Researcher: How does a nanobody grip a surface where polar strand backbone, greasy side chains and charges lie side by side? That is the problem at this site on a GRAM domain-containing protein from Eubacteriales.

The target sequence is: MKKNLFIVSFCYHGLLGGDIIADDNAITYKTGKLTIPANLRNLEMKYTDIAGITEDRALFLPAVTIHMRSGESYKFVVFFARKRFCELLRSHGVM

The starting nanobody is: DVQLQASGGGSVQAGGSLRLSCVASQNIASDDALGWYRQVPGSQRERVALIDEDSSLYAGSVEGRFTISRDNAKNSIYLQMNNLKPEDSAVYYCRAAGEGDYWGQGTQVTVSS

The predicted pose of the binder on its target:
């Protein structure tokens, strides 16, 4: 079975708990938090729209920044399986 | 599909302890993320504790009082809850996340002052 779900926190004026779900076309950040704009509560990032990723840290926590071709960047703390998350992105052509 | 069966909830007085259990119907992959969440009526479900094969993480409000553990031979995860407070009262849900997202049915914890 392929690993499709990653427990994350979105770095958006703090850490906002949620999940990233990966399918054949995109990763999608989903949260039930109502204190964040509606467009960010279900944030789809198609692999073809991703320019690249950066592995870094958010205050000692493992993080991945997703750089969109449009110029936006989204930073996520990936609590577990960061290596597998990055490998999944690379398998879809994201460098 | 994996089915998760949560148990161990109940009523206790403040300062008491409870041990929650969650049994999976199938083997849980060693690298799956497992967790306990809780929900008070009218609020969003909150992350309490997470565990994978190597490490565990806790919400600040439960740090030092709660311990998550797993027993892969029994397909089970546990939450040991010590020094319980009234604000810990909630329905507690176990979760297994990886190539699927599975939730237990919940078990009620009620802590009276």
């Amino acid at each position: 079975m392929k690993k499709n779900l990653f427990i994350v926190s979105f770095c958006y004026h703090g850490l906002l708990g949620g999940d990233i779900i990966a399918d054949d076309n995109a990763i999608t950040y989903k949260t039930g938090k109502l204190t964040i704009p509606a467009n960010l509560r279900n944030l789809e990032m198609k692999y073809t729209d991703i320019a690249g990723i950066t592995e870094d840290r958010a205050l000692f926590l493992p993080a991945v920044t997703i750089h969109m071709r449009s110029g936006e960047s989204y930073k996520f703390v990936v609590f577990f399986a960061r290596k597998r998350f990055c490998e999944l992105l690379r398998s879809h052509g994201v460098m | 599909d994996v089915q998760l069966q949560a148990s161990g909830g109940g009523s206790v007085q403040a300062g008491g302890s409870l041990r929650l259990s969650c049994v999976a119907s199938q083997n849980i992959a060693s690298d799956d993320a497992l967790g306990w969440y809780r929900q008070v009526p009218g609020s969003q479900r909150e992350r309490v504790a997470l565990i994978d094969e190597d490490s565990s993480l806790y919400a600040g409000s439960v740090e030092g009082r709660f311990t998550i553990s797993r027993d892969n031979a029994k397909n089970s995860i546990y939450l040991q809850m010590n020094n319980l407070k009234p604000e810990d009262s909630a329905v507690y849900y176990c979760r297994a996340a990886g190539e699927g997202d599975y939730w237990g049915q919940g078990t009620q914890v009620t802590v009276s002052s």

Modeller: Every structure and outcome here is computed, and none rests on a binding measurement. Numbering is sequential along each chain, not by an antibody scheme.

At the start, the binder's CDR1 forms a salt bridge from D31 to target R84 and rests A33 on target I7 and F80. In CDR2, L50, D52 and L57 gather around that same F80. In CDR3, R95 pairs with target D19, and G98 makes a backbone hydrogen bond with target L5. Framework R47 hydrogen-bonds to target S9 and the backbone of V8 and G18.

Researcher: What does D31F do in the binder's CDR1?

Modeller: It is predicted to be beneficial, and this variant becomes the parent, the design that further changes build on. The salt bridge from D31 is lost, and F31 finds no lasting contact. However, binder D32 takes over the bridge to target R84 and touches A81, while binder G100 gains a backbone hydrogen bond with target K3. Binder A33 loses touch with target I7. The benefit seems to come indirectly, from the loops resettling.

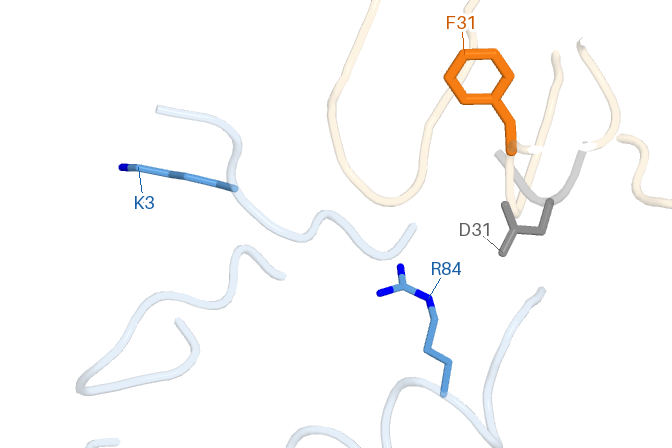
D31F is shown with the old side chain in gray, the new one in orange, and target K3 and R84 in blue. These views use one predicted model apiece and draw its polar contacts as dashes; only those that persist from model to model count as bonds in the text.

Researcher: What about D32F+L34M+E53D?

Modeller: Predicted affinity increases, and all three changes pass into the parent. F32 gives up the salt bridge but lies against target N4, F6, A81 and R84. An aromatic ring can cover both another ring and the flat end of an arginine, which may be worth more than an exposed ion pair. M34 and D53 have no steady contact with the target, so F32 is the plausible contributor, though it is not isolated.

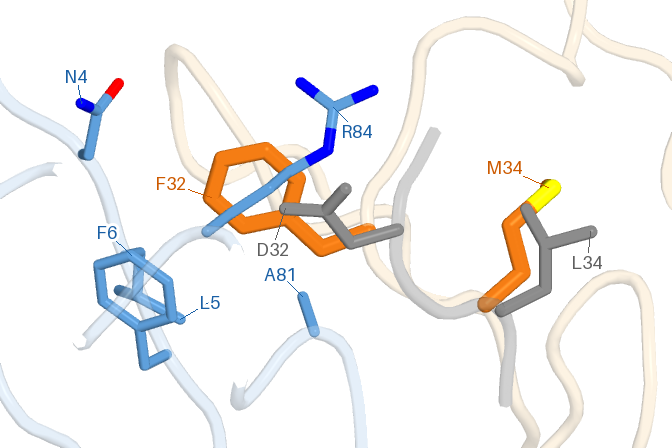
D32F and L34M are shown with target N4, L5, F6, A81 and R84.

Researcher: And G100R, in CDR3?

Modeller: This variant is far less likely to bind, by the model, so the parent stays. G100 bonds backbone to backbone with target K3, whereas the arginine variant has no reliable placement on the target. The loop may need a backbone shape that glycine adopts easily and other residues resist.

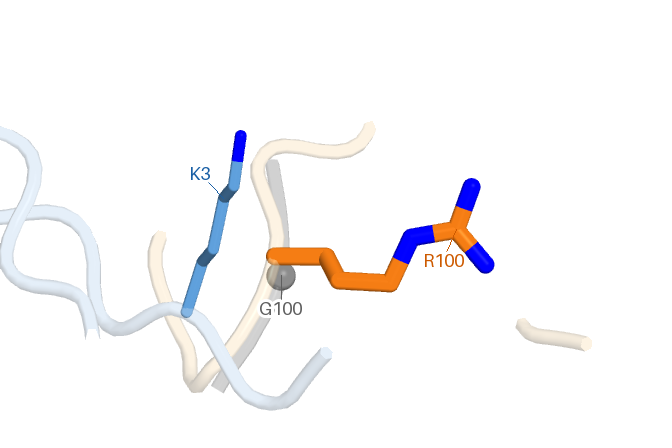
G100R is laid onto the parent's pose beside target K3.

Researcher: How does A33F+G100V+D101W fare?

Modeller: It is predicted to be strongly deleterious. In the parent, A33 touches target F80, G100 bonds to target K3, and D101 lies on target L5, close to the like charge of D19. Removing that repulsion might sound useful, but with three larger side chains no dependable complex emerges, and the damage cannot be assigned to any one.

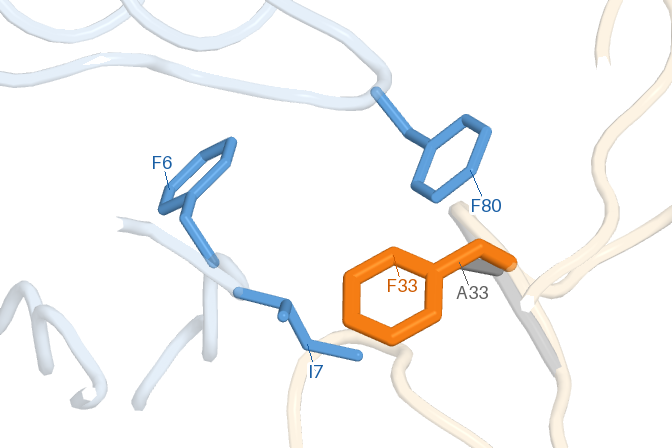
A33F is overlaid on the parent's pose with target F6, I7 and F80.

Researcher: What happens with A29L+A33V+S55G?

Modeller: Predicted affinity decreases sharply. V33 reaches target I7 as well as F80, position 29 stays off the target, and position 55 still only grazes F80. Binder R47, L50 and L57 gain contacts around target F79 and F80, but binder F32 comes away from target N4, F6 and A81. That loss may outweigh the gains, though which change causes it is unclear.

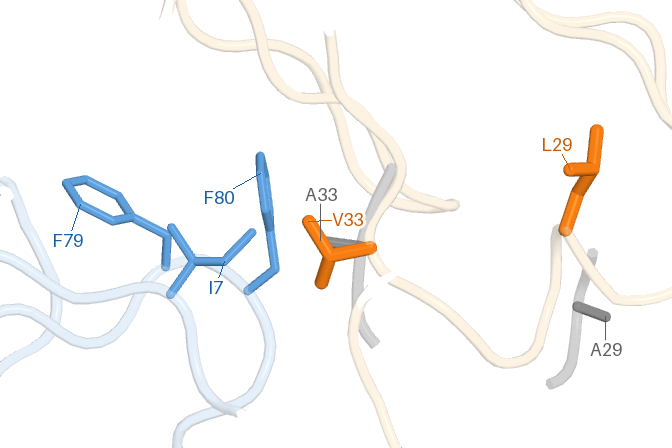
A33V and A29L appear with target I7, F79 and F80.

Researcher: What does D52L do in CDR2?

Modeller: It is predicted to be highly deleterious. D52 sits against target F80, so leucine looks like a natural partner for the ring, yet the variant cannot be placed with confidence. An aromatic neighbor evidently does not guarantee that a greasy residue fits.

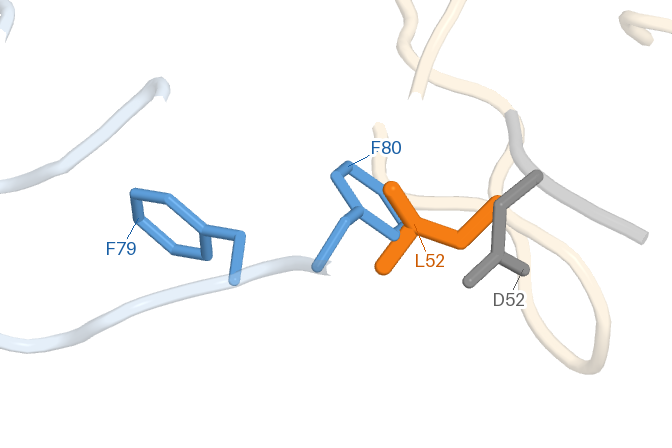
D52L is set onto the parent's pose near target F79 and F80.

Researcher: And D52E?

Modeller: Predicted affinity decreases steeply. Glutamate keeps the charge and the contact with target F80, and binder S55 now also rests on that ring. The contacts do not explain the loss, but the result suggests that side-chain length matters here.

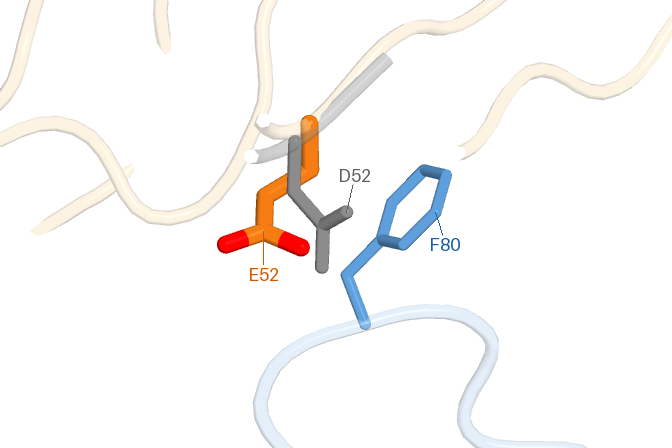
D52E is shown beside target F80.

Researcher: What about F32L+L50R+G100F?

Modeller: The model makes this variant much less likely to bind and gives it no trustworthy pose. It removes the ring lying on target F6 and R84, puts a charge where L50 meets target I7 and F80, and replaces the glycine bonded to target K3. Any of these could be costly.

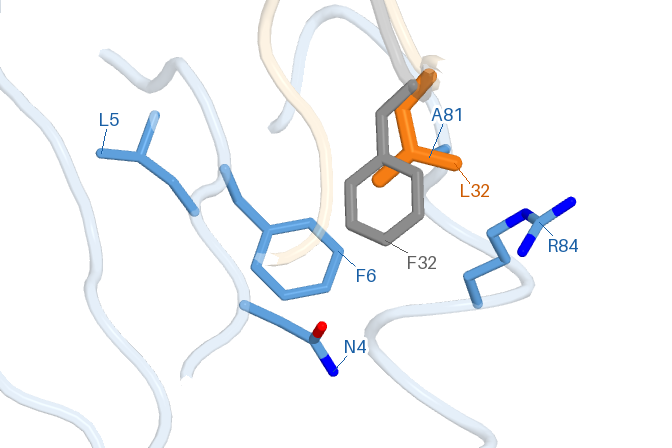
F32L is laid onto the parent's pose among target N4, L5, F6, A81 and R84.

Researcher: How does G98L turn out, in CDR3?

Modeller: It is predicted to be strongly deleterious. L98 keeps the backbone bond to target L5 and adds contacts with target F6 and R84. Those residues already serve binder F32, which now loses target N4 and F6. The leucine probably competes with the ring for the same space. Binder D101 moves away from the like charge of target D19, but that does not rescue the variant.

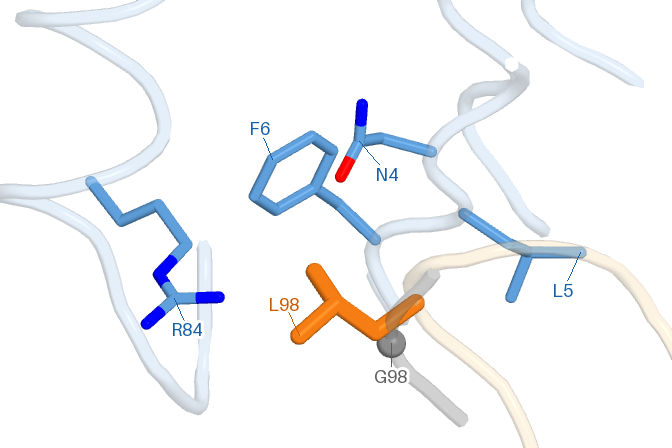
G98L is shown with target N4, L5, F6 and R84.

Researcher: And G98K?

Modeller: Predicted affinity decreases greatly, and no clear bound arrangement remains in which to look for the bond to target L5. Lysine could be repelled by target R84, but since uncharged leucine also does badly, lack of room is the simpler inference.

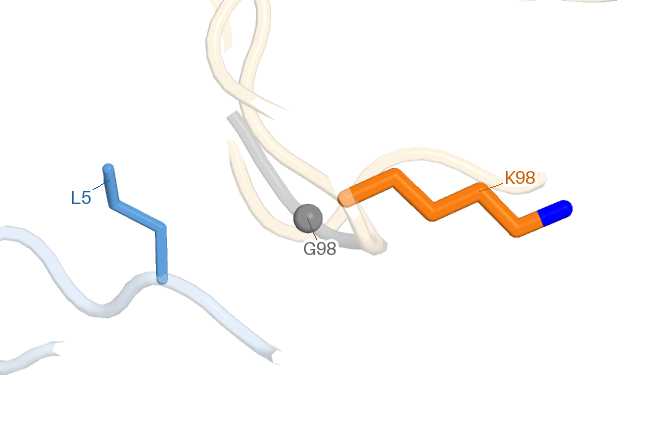
G98K is shown with target L5.

Researcher: What comes of L50F+S55D+A97G?

Modeller: This variant is far less likely to bind, by the model. F50 touches target I7 and F80 as leucine does, and D55, like serine, only brushes F80. Without its methyl group, position 97 loses target I7 and nearly loses L5. Binder R47 gains contact with target I7, while binder F32 loses target N4. Thinner packing over the strand may contribute, though the changes are not separated.

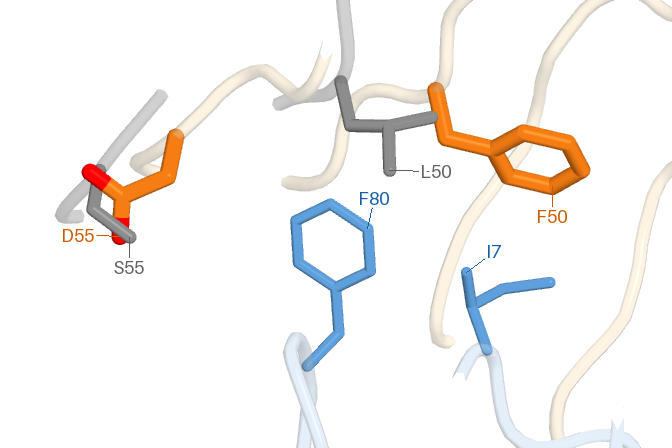
L50F and S55D appear with target I7 and F80.

Researcher: What about A33W?

Modeller: It is predicted to be severely deleterious. Alanine fits against target F80, whereas tryptophan leaves the nanobody without a credible pose. Its double ring is probably too large for the gap.

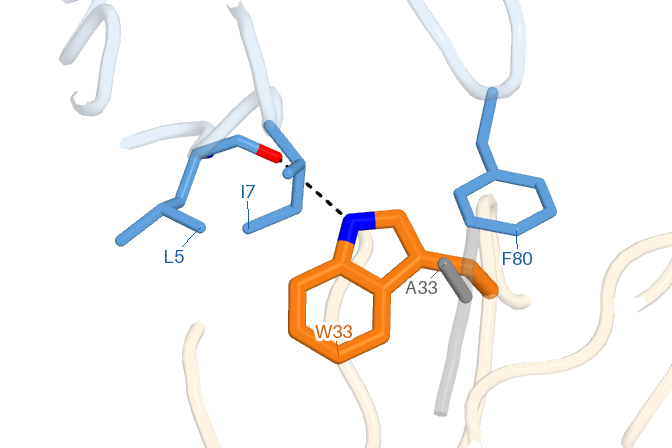
A33W is shown with target L5, I7 and F80.

Researcher: And D52W?

Modeller: Binding becomes much less likely, by the model. One might picture tryptophan stacking on target F80 where aspartate touches it, but no settled complex appears. This fits a need for something short and polar at binder position 52.

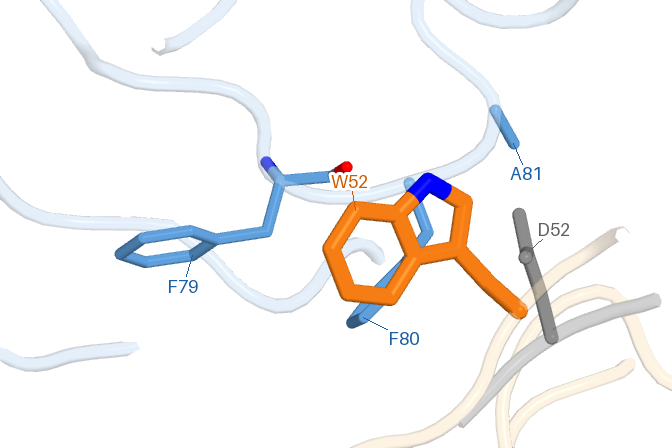
D52W is overlaid on the parent's pose near target F79, F80 and A81.

Researcher: What does D52N do?

Modeller: Predicted affinity decreases, though less than with the other replacements here. Asparagine is about the size of aspartate and still touches target F80. Binder R47 and L50 even gain contact with target F79, and binder L57 with F80, so lost packing is not the explanation. Taken with D52E, this suggests that both short reach and negative charge matter.

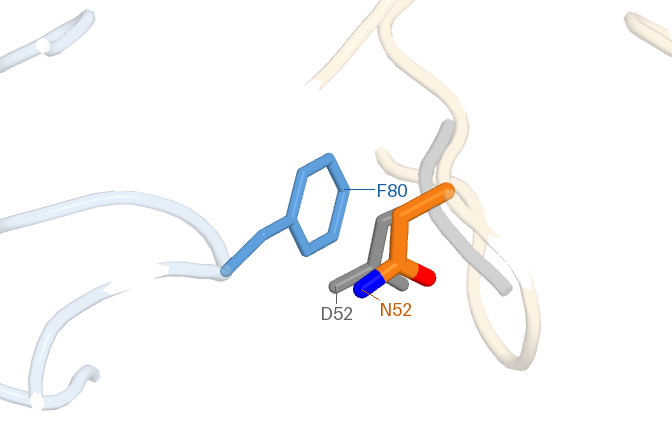
D52N is shown against target F80.

Researcher: How about A33V alone?

Modeller: It is predicted to be beneficial and joins the parent. Valine keeps alanine's contact with target F80 and extends to I7, while binder S55 settles on target F79 and binder L57 on F80. A small branched side chain seems to fill a hydrophobic gap that tryptophan overfills. The poor result for A29L+A33V+S55G therefore points to its other changes, or to the combination.

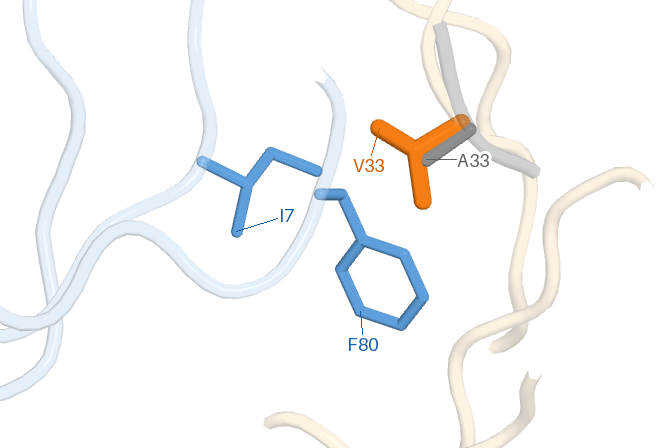
A33V is shown with target I7 and F80.

Researcher: What does G100F do on that parent?

Modeller: Predicted affinity decreases sharply, and the change is dropped. Glycine bonds to the backbone of target K3, but with phenylalanine the whole placement becomes uncertain. Since an aromatic and a charged replacement fare alike, losing glycine is the likely problem.

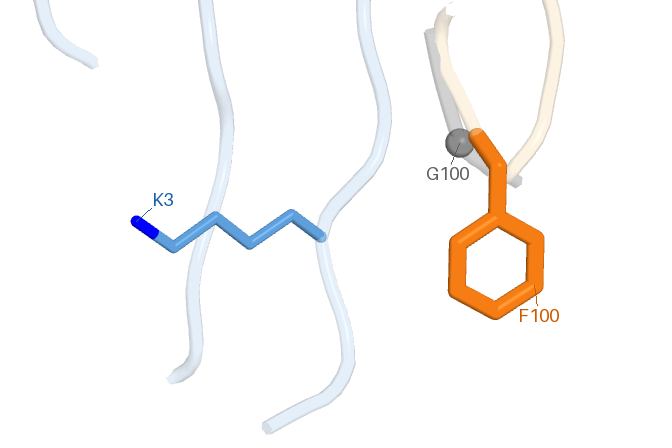
G100F is shown with target K3.

Researcher: And F32Y+S55Q+S56T?

Modeller: The set is predicted to be about neutral, so the parent is kept. Y32 retains the ring's contacts and adds a hydrogen bond to target N4. Q55 stays on target F79 and bonds to its backbone, while T56, like serine, only skims F79 and F80. New hydrogen bonds often just repay the cost of taking polar groups out of water, which may be the case here.

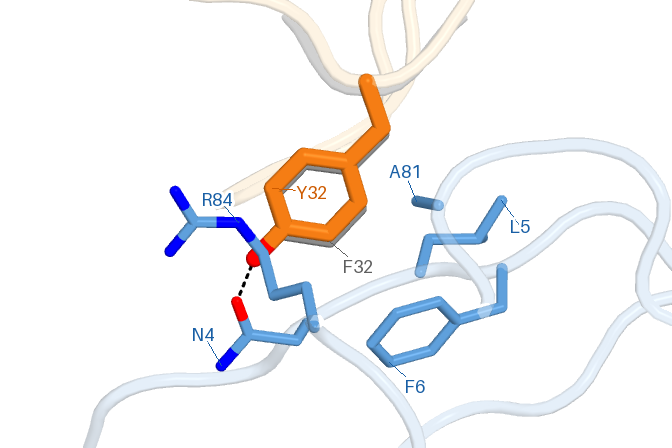
F32Y appears among target N4, L5, F6, A81 and R84.

Researcher: What about F32L+L50F+D52E?

Modeller: This variant is far less likely to bind, by the model, and has no convincing pose. It alters the ring on target F6 and R84 along with two residues that touch target F80. D52E is already damaging alone in an earlier parent, so this says little about the other two changes.

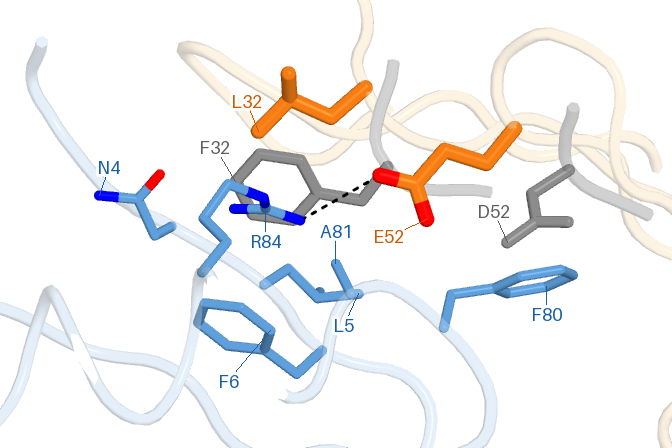
F32L and D52E are shown with target N4, L5, F6, F80, A81 and R84.

Researcher: And A97F?

Modeller: It is predicted to be strongly deleterious. Alanine's methyl group rests on target L5 and I7, and with phenylalanine no reliable complex is found. A ring there may push CDR3 off the strand to which its neighbor G98 bonds.

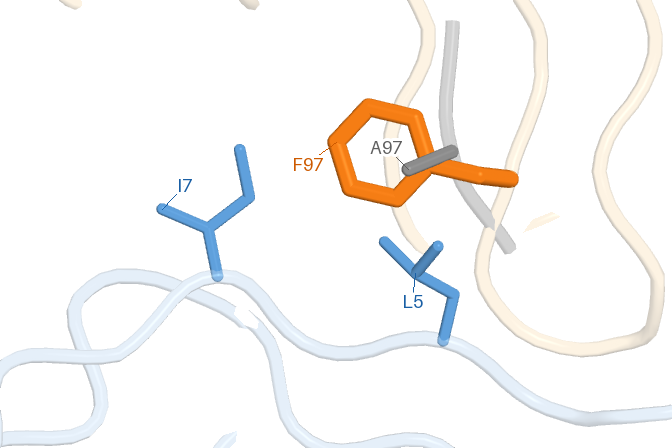
A97F is shown with target L5 and I7.

Researcher: Which design comes out best overall?

Modeller: The one carrying D31F+D32F+A33V+L34M+E53D. By the model, it is far more likely to bind than the start, and its interface is predicted with confidence.

Its sequence is: DVQLQASGGGSVQAGGSLRLSCVASQNIASFFVMGWYRQVPGSQRERVALIDDDSSLYAGSVEGRFTISRDNAKNSIYLQMNNLKPEDSAVYYCRAAGEGDYWGQGTQVTVSS

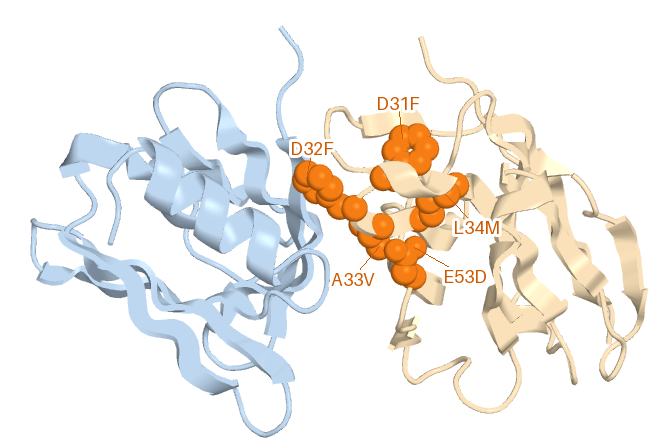
The whole final complex has the target in pale blue, the binder in pale orange, and side chains that differ from the start as orange spheres.

Researcher: So what does this target want from a binder?

Modeller: The predictions favor an aromatic ring at binder position 32, phenylalanine or perhaps tyrosine, against target N4, F6, A81 and R84. They favor valine at 33, spanning target I7 and F80, with binder L50, S55, L57 and a short, acidic D52 around the target's F79 and F80 loop. In CDR3 they favor small residues: alanine at 97 over target L5 and I7, and glycines at 98 and 100 bonding to the backbone of target L5 and K3. Binder Q44, R47 and R95 add polar contacts, to target G32, to V8, S9 and G18, and to D19 respectively, although no variant tests them.

The predictions disfavor large rings at binder positions 33 and 97, bulky replacements for either glycine, and every tested substitute for D52. They also give little reason to add contacts for their own sake, especially where binder F32 loses its seat in exchange.